# Substitutions in a minibinder against a Deinococcus RelE family toxin

The target was a type II toxin-antitoxin system RelE family toxin from Deinococcus.

Target sequence: MTGPQATGPYQVNLTPKAVEMLEAVTDRREREALLERIEALAADPELQGKALLGELRGHRSVRAVGQRYRIVYRVIRDEVVVLVIGVGRRREGNRRDVYAQIERLDADEREK

Starting minibinder sequence: EEEEEEEEGTISVRAKFVLQMLKRMVEEGADLKEVLKEMIKNIKDLSPKDKYIVLMKFFKFLEKVKAKKKAQ

Modelled complex:
């Protein structure tokens, strides 16, 4: 055995937009907590959070940093990859809301 | 770790974030001094393995950017 047994085989990747949104989190402690929460998606990502509906169908979301933040991701089973497409605060009814921001992304921004 | 160079996909999410952030800065035209400042600041918290991989991949990326500018 070459190392500890992994709890999940998924690789977790970030789109360029998700990286941008993480950079916008200026509080270092909050950003570190978000990165740790994202890392945890490697294990059984379809058993975490909730499936999204509507324009974000096919994506999932988990809460982070005292439930103020959402991490929006997609599970790509055939590649064994979790792709994080956005990270941000929940601001219901506000255009800066994380879901509103992600809904405005085009297909390329969600896949890269 | 069995194959360090071929396990680029196994680096931490934090390491992936740092690498992608640095690449984005270069693609957006940030000056070299600012890029180096952010690199030094952000690699400190990475494990030695992740630090090496990030630096290796970033320098490889810079070589590709330089090659494209020469070809143009």
């Amino acid at each position: 055995m070459t190392g500890p047994q992994a709890t999940g085989p998924y690789q977790v990747n970030l789109t360029p937009k998700a990286v941008e949104m993480l950079e916008a989190v200026t509080d270092r402690r909050e950003r570190e907590a978000l990165l740790e929460r994202i890392e945890a998606l490697a294990a059984d990502p379809e058993l975490q959070g909730k499936a999204l509906l509507g324009e974000l169908r096919g994506h999932r979301s988990v809460r982070a940093v005292g439930q103020r933040y959402r991490i929006v991701y997609r599970v790509i089973r055939d590649e064994v990859v979790v792709l994080v497409i956005g990270v941000g605060r929940r601001r219901e009814g506000n255009r800066r809301d994380v879901y509103a921001q992600i809904e405005r992304l085009d297909a390329d921004e969600r896949e890269k | 770790e069995e194959e360090e160079e071929e396990e680029e996909g196994t680096i931490s999410v934090r390491a992936k974030f740092v690498l992608q952030m640095l690449k984005r800065m270069v693609e957006e035209g940030a000056d070299l001094k600012e890029v180096l400042k952010e690199m030094i600041k952000n690699i400190k918290d990475l494990s030695p393995k992740d630090k090496y991989i990030v630096l290796m991949k970033f320098f490889k990326f810079l070589e590709k950017v330089k090659a494209k500018k020469k070809a143009q």

All structures and binding changes described here were predicted by computation, and none was measured.

## Design 1: Gly9→Gln

Substituting Gly9→Gln in the binder's first helix left predicted binding about the same. Glycine had only grazed target Gln11, whereas glutamine packed against it and made a backbone hydrogen bond to it. The added contact brought no clear benefit, so the starting sequence remained the working design.

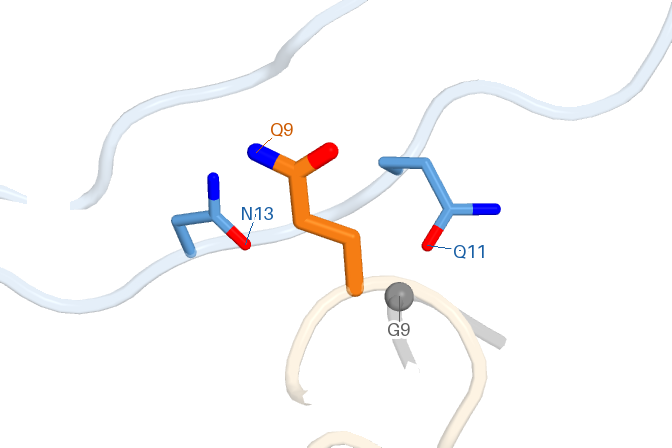
Binder Gly9→Gln beside target Gln11 and Asn13, with the old residue in gray, the new one in orange and target residues in blue. Throughout, dashed lines are the polar contacts of just the one model drawn; the text goes by what most predictions agree on, which may be fewer bonds.

## Design 2: Phe17→Ala

Phe17→Ala, in the binder's second helix, gave a large predicted loss. The ring had lain against target Leu14, Val19, Leu22, Glu23, Arg31 and Leu35, and with alanine the binder could not be placed reliably. A methyl group probably could not cover this largely hydrophobic patch, and phenylalanine was retained.

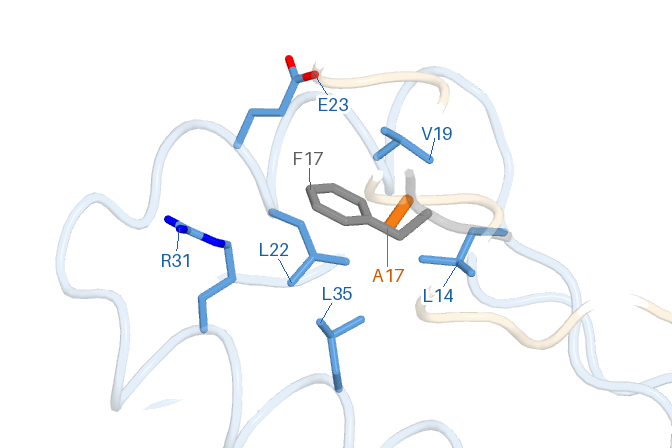
Binder Phe17→Ala with target Leu14, Val19, Leu22, Glu23, Arg31 and Leu35.

## Design 3: Ser12→Tyr

With Ser12→Tyr, in the loop before its second helix, the binder was predicted to bind far worse. Serine had made only glancing contact with target Glu39, yet the tyrosine design had no dependable bound arrangement and was dropped. The loop may have needed a small residue to keep its shape or approach the target.

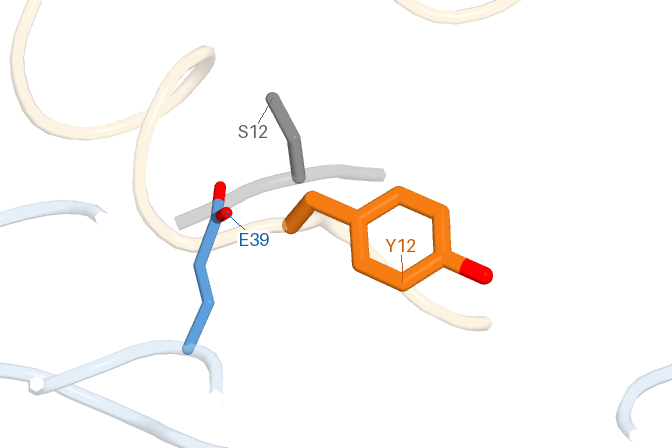
Binder Ser12→Tyr with target Glu39.

## Design 4: Met25→Lys

Met25→Lys, farther along the binder's second helix, gave a predicted gain. Methionine had had no lasting partner on the target, while lysine formed a salt bridge with target Glu23, which also paired with binder Arg24. Extra positive charge plausibly suited this acidic spot, even though binder Phe17 lost its contact with target Leu14. This became the working design.

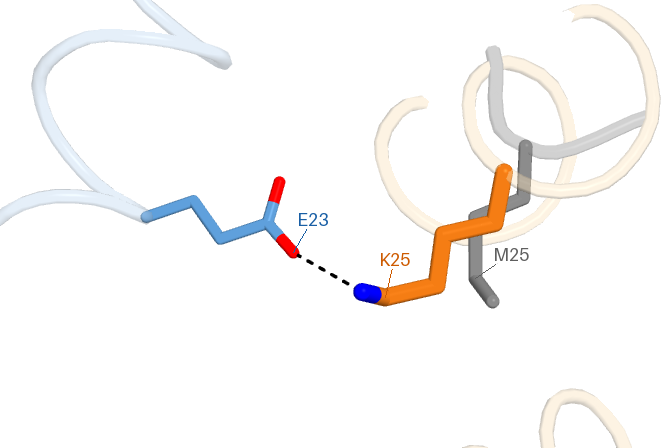
Binder Met25→Lys with target Glu23.

## Design 5: Glu8→Asn, Val13→Leu and Arg14→Gln

Together, Glu8→Asn, Val13→Leu and Arg14→Gln produced a large predicted loss. Binder Val13 had nestled against target Val12, Leu14, Ile38 and Glu39, with a backbone hydrogen bond to Glu39. Leucine touched target Leu35, Ile38 and Glu39, giving up that bond and the contacts on the target's strand.

Binder Gln14 kept arginine's contact with target Leu35 but not its salt bridge to Glu32. Binder Asn8 merely brushed target Gln11, and binder Lys16 lost its hydrogen bond to target Asn13. No single substitution could be blamed, and none was kept.

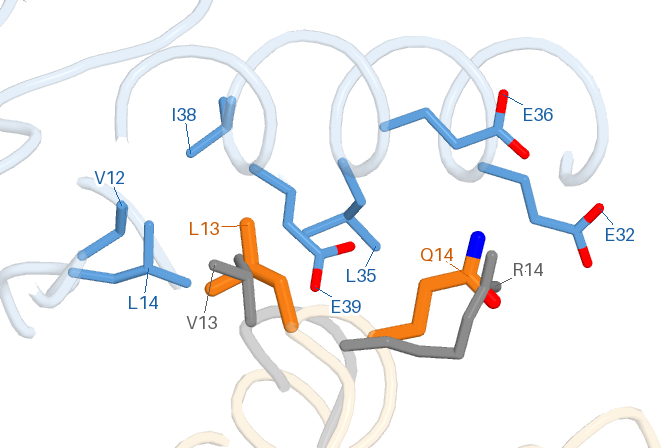
Binder Val13→Leu and Arg14→Gln with target Val12, Leu14, Glu32, Leu35, Glu36, Ile38 and Glu39.

## Design 6: Met21→Leu

Predicted binding was essentially unchanged by Met21→Leu in the binder's second helix. Both side chains rested against target Glu23, suggesting that either could supply the nonpolar surface for this contact. The working design kept methionine.

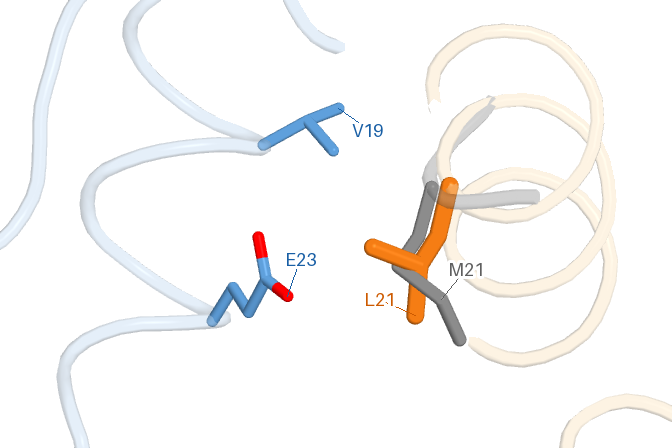
Binder Met21→Leu with target Val19 and Glu23.

## Design 7: Glu2→Ala

The design with Glu2→Ala, early in the binder's first helix, was predicted to bind worse. Neither residue made persistent contact with the target, so the contacts did not explain the result. Glutamate stayed.

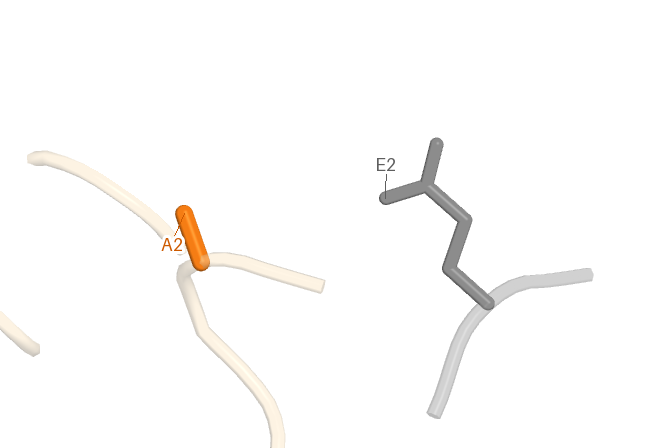
Binder Glu2→Ala, with the old binder overlaid on the new pose and no target residue near enough to draw.

## Design 8: Arg14→Lys

Arg14→Lys, in the binder's second helix, made little difference to predicted binding. Lysine preserved the salt bridge with target Glu32 and the packing against target Leu35, although it also came near the positive charge of target Arg28. Either long, basic side chain seemed to serve, and arginine was retained.

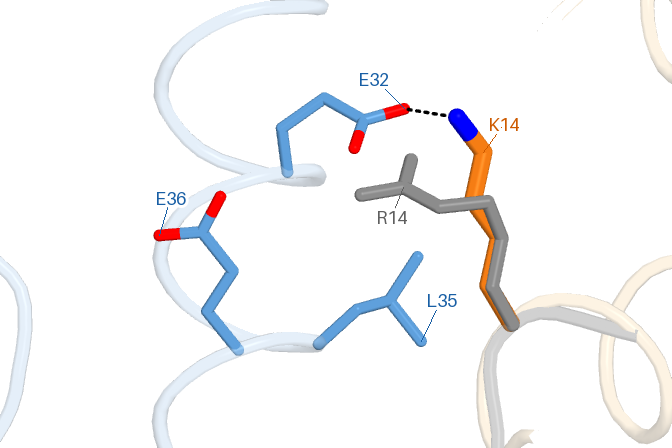
Binder Arg14→Lys with target Glu32, Leu35 and Glu36.

## Design 9: Arg14→Asn

At the same binder position, Arg14→Asn caused a large predicted loss and was not kept. Asparagine still touched target Leu35, but the salt bridge to target Glu32 disappeared, as did the contact between binder Val13 and target Leu14. Set beside the lysine result, this suggested that the position needed positive charge, reach or both.

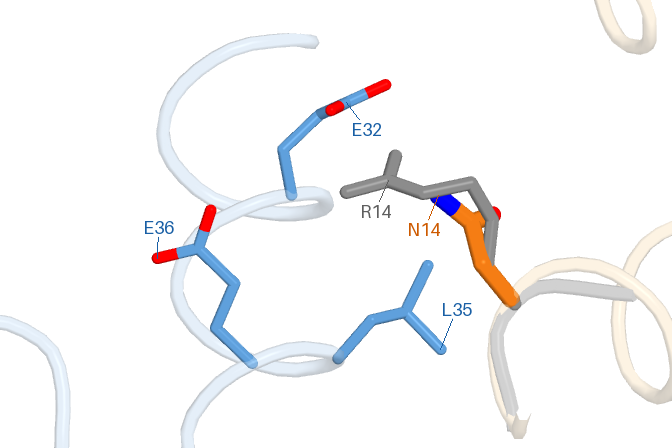
Binder Arg14→Asn with target Glu32, Leu35 and Glu36.

## Design 10: Glu8→Tyr, Arg14→Asn and Arg24→Tyr

A binder carrying Glu8→Tyr, Arg14→Asn and Arg24→Tyr was predicted to bind far worse. Its placement was too uncertain for new contacts to be read. The substitutions removed the arginines that had paired with target Glu32 and Glu23, while binder Glu8 had had no stable partner. Since Arg14→Asn had been very costly alone, this discarded design said little about either tyrosine.

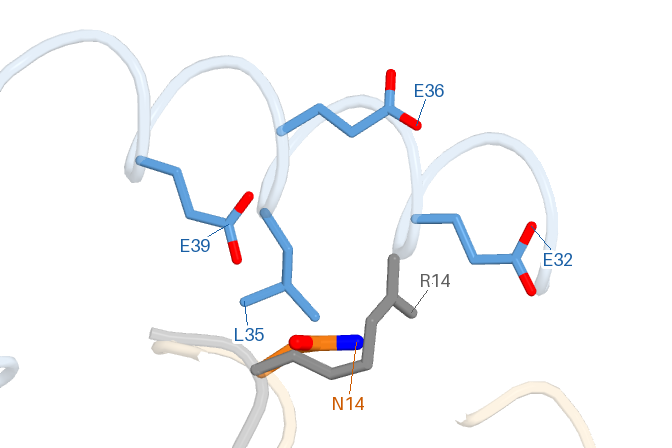
Binder Arg14→Asn with target Glu32, Leu35, Glu36 and Glu39.

## Design 11: Lys25→Asp

Reversing a binder charge with Lys25→Asp led to a predicted loss. The salt bridge to target Glu23 gave way to neighboring negative charges, although binder Phe17 regained its contact with target Leu14. Lysine had now fared better than both methionine and aspartate, consistent with a preference for positive charge here, and it stayed.

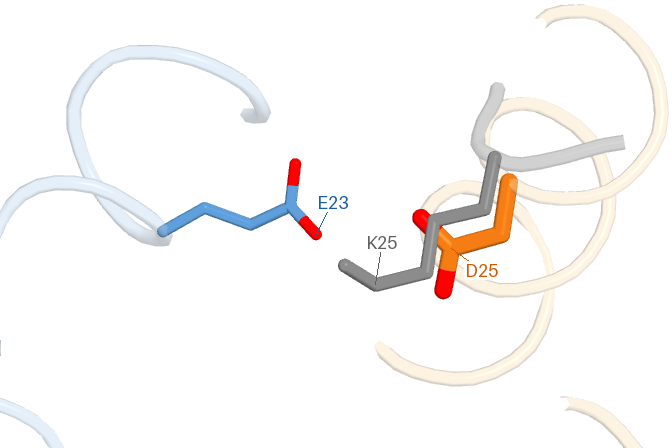
Binder Lys25→Asp with target Glu23.

## Design 12: Glu8→Phe, Arg24→Gln and Met56→Ser

The design combining Glu8→Phe, Arg24→Gln and Met56→Ser was predicted to bind better. Binder Arg24 had leaned on target Glu20 and paired with Glu23. Glutamine instead hydrogen-bonded to the backbone of target Pro16 and packed against Val19. The old salt bridge may have been dispensable because binder Lys25 still engaged target Glu23.

Binder Phe8 skimmed target Asn13, where glutamate had had no regular contact, and position 56, in the binder's fourth helix, had none before or after. The gain could not be assigned to one substitution, and all three entered the working design.

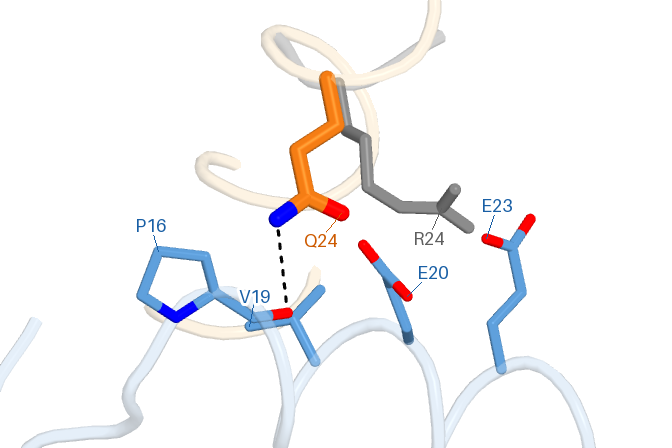
Binder Arg24→Gln with target Pro16, Val19, Glu20 and Glu23.

## Design 13: Phe17→Trp, Gln20→Trp and Asp45→Asn

Phe17→Trp, Gln20→Trp and Asp45→Asn together brought a large predicted loss. Binder Trp17 kept phenylalanine's partners, adding target Leu14 and a hydrogen bond to the backbone of target Val19. Binder Trp20 lay against target Asn13, Leu14 and Val19 but lacked glutamine's hydrogen bond to the Leu14 backbone. In a binder loop, Asn45 replaced a like-charge approach to target Glu32 with a hydrogen bond.

The lost backbone bond or the bulk of two tryptophans may have outweighed the new contacts, but the cause was not isolated. The working design stood.

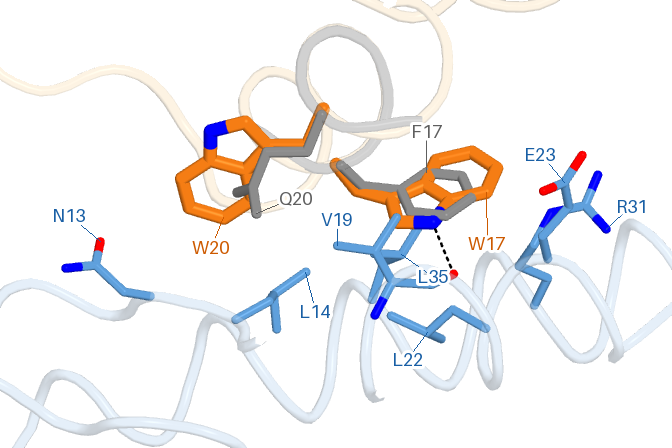
Binder Phe17→Trp and Gln20→Trp with target Asn13, Leu14, Val19, Leu22, Glu23, Arg31 and Leu35.

## Design 14: Ser12→Tyr and Gln24→Met

With Ser12→Tyr and Gln24→Met, the binder was predicted to bind far worse. Its Tyr12 found no stable partner, and its Met24 packed against target Pro16, Val19 and Glu20 without glutamine's hydrogen bond. Binder Val13 lost its contact with target Leu14 and its backbone bond to Glu39, while binder Phe17 picked up Leu14.

Given its effect alone, tyrosine was the likelier cause, perhaps by disturbing the adjacent valine. Neither substitution was carried forward.

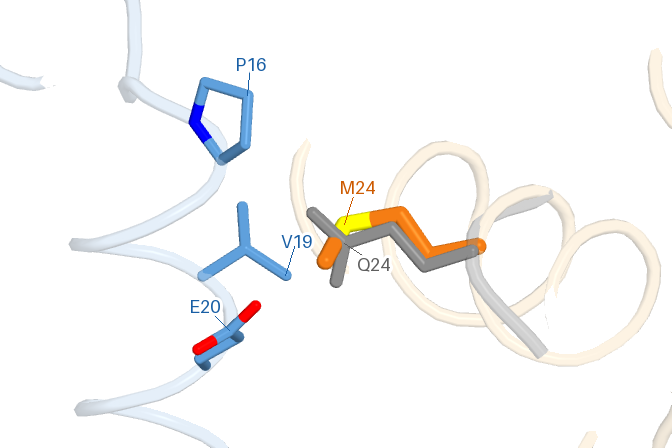
Binder Gln24→Met with target Pro16, Val19 and Glu20.

## Design 15: Asp45→Leu

The binder loop substitution Asp45→Leu left predicted binding about level. Aspartate had sat near the like charge of target Glu32, which leucine only brushed. Removing that apparent repulsion seemed to matter little, and aspartate remained.

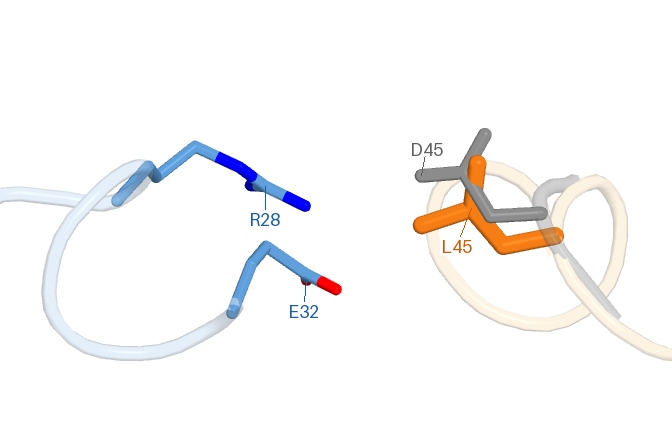
Binder Asp45→Leu with target Arg28 and Glu32.

## Design 16: Phe8→Ser and Val13→Lys

Pairing Phe8→Ser with Val13→Lys gave a large predicted loss. The binder sat differently, and neither new residue held a target contact. Its Phe8 had only skimmed target Asn13, whereas its Val13 had fitted against target Val12, Leu14, Ile38 and Glu39. A long, charged side chain probably suited that mostly nonpolar site poorly, although lysine was not tested alone. Both substitutions were dropped.

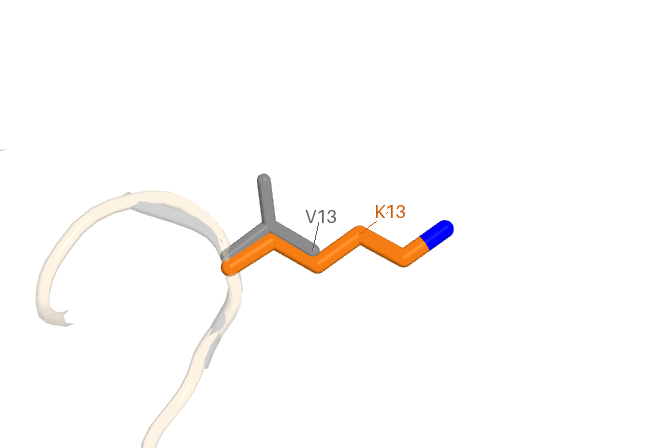
Binder Val13→Lys, with the old binder overlaid on the new pose and no target residue near enough to draw.

## Design 17: Phe17→Tyr

With Phe17→Tyr, the binder was predicted to bind about as well as the working design. Both rings met target Val19, Leu22, Glu23, Arg31 and Leu35. The patch apparently accepted the hydroxyl without benefiting from it, and phenylalanine stayed.

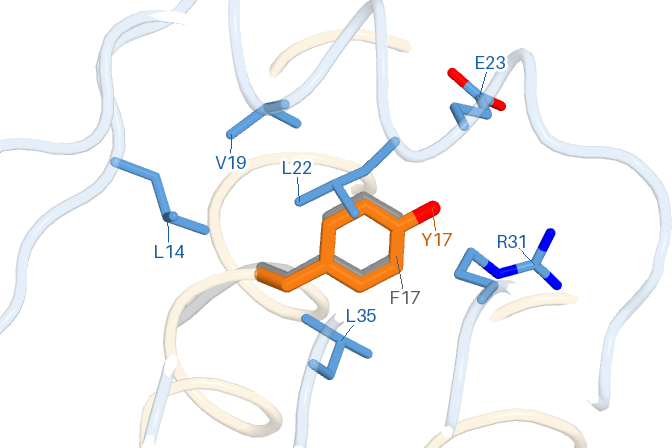
Binder Phe17→Tyr with target Leu14, Val19, Leu22, Glu23, Arg31 and Leu35.

## Design 18: Val13→Gly, Gln20→Asp and Asp45→Arg

Val13→Gly, Gln20→Asp and Asp45→Arg resulted in a large predicted loss. The binder adopted another placement, in which none of the new residues consistently touched the target. Glycine removed valine's packing surface and may have loosened the helix, while aspartate was shorter than the glutamine that had reached the backbone of target Leu14. These effects could not be separated from that of arginine, and the design was set aside.

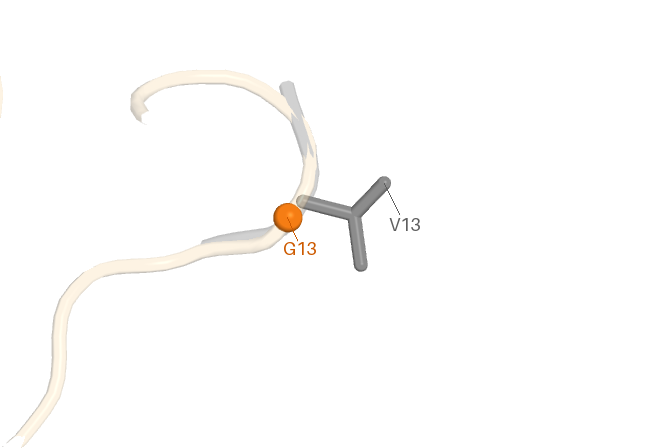
Binder Val13→Gly, with the old binder overlaid on the new pose and no target residue near enough to draw.

## Design 19: Glu1→Ser and Gly9→Gln

Glu1→Ser with Gly9→Gln produced a predicted gain, and both were kept. Where glycine had grazed target Gln11, binder Gln9 packed against it and hydrogen-bonded to target Asn13. Binder Phe17 also recovered its contact with target Leu14, while the binder's first residue had no lasting contact in either form.

Gly9→Gln alone had been neutral in the starting sequence, where it bonded to target Gln11 instead. The gain might therefore have reflected the new bond, the serine or an interplay with the substitutions kept in between.

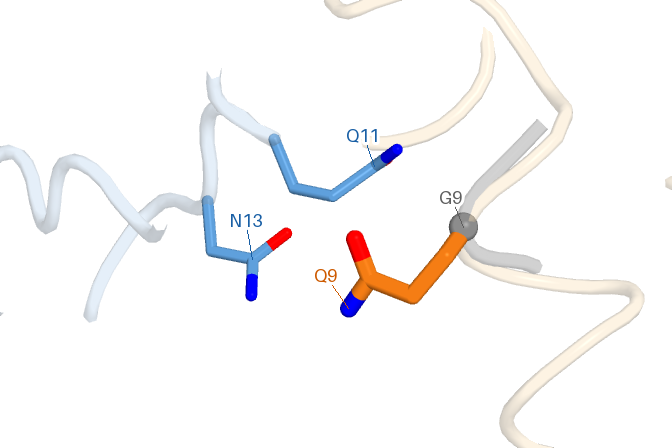
Binder Gly9→Gln with target Gln11 and Asn13.

## What the target wanted from a binder

Design 19 was the best overall, with a confidently modelled interface, and was predicted to bind far better than the start. It carried Glu1→Ser, Glu8→Phe, Gly9→Gln, Arg24→Gln, Met25→Lys and Met56→Ser.

Final sequence: SEEEEEEFQTISVRAKFVLQMLKQKVEEGADLKEVLKEMIKNIKDLSPKDKYIVLSKFFKFLEKVKAKKKAQ

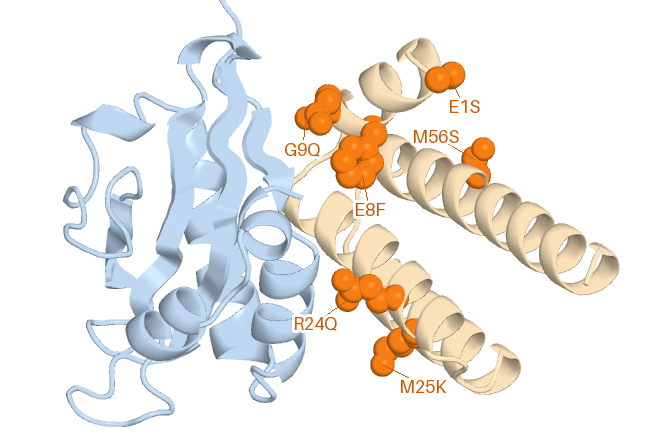
The whole final complex, with the target in pale blue, the binder in pale orange and side chains that differ from the start as orange spheres.

The binder's second helix carried most of the interface. The predictions favored a compact valine at position 13, against target Val12, Leu14 and Ile38, and phenylalanine or tyrosine at 17, over target Val19, Leu22 and Leu35. Long, basic side chains flanked this core: arginine or lysine at 14 for target Glu32, and lysine at 25 for target Glu23. Methionine and leucine served about equally at binder position 21.

The best design also offered hydrogen bonds along the target's strand and the start of its next helix. Binder Gln9 and Lys16 reached target Asn13, while binder Lys16, Gln20 and Gln24 met the backbone of target Val12, Leu14 and Pro16, respectively. The individual worth of these bonds was not established.

On the binder, the predictions argued against tyrosine at 12, asparagine at 14, alanine at 17, aspartate at 25 and, for no evident reason, alanine at 2. Every design that replaced binder Val13 or Gln20 also showed a large predicted loss, always alongside other substitutions, so the predictions favored leaving both in place.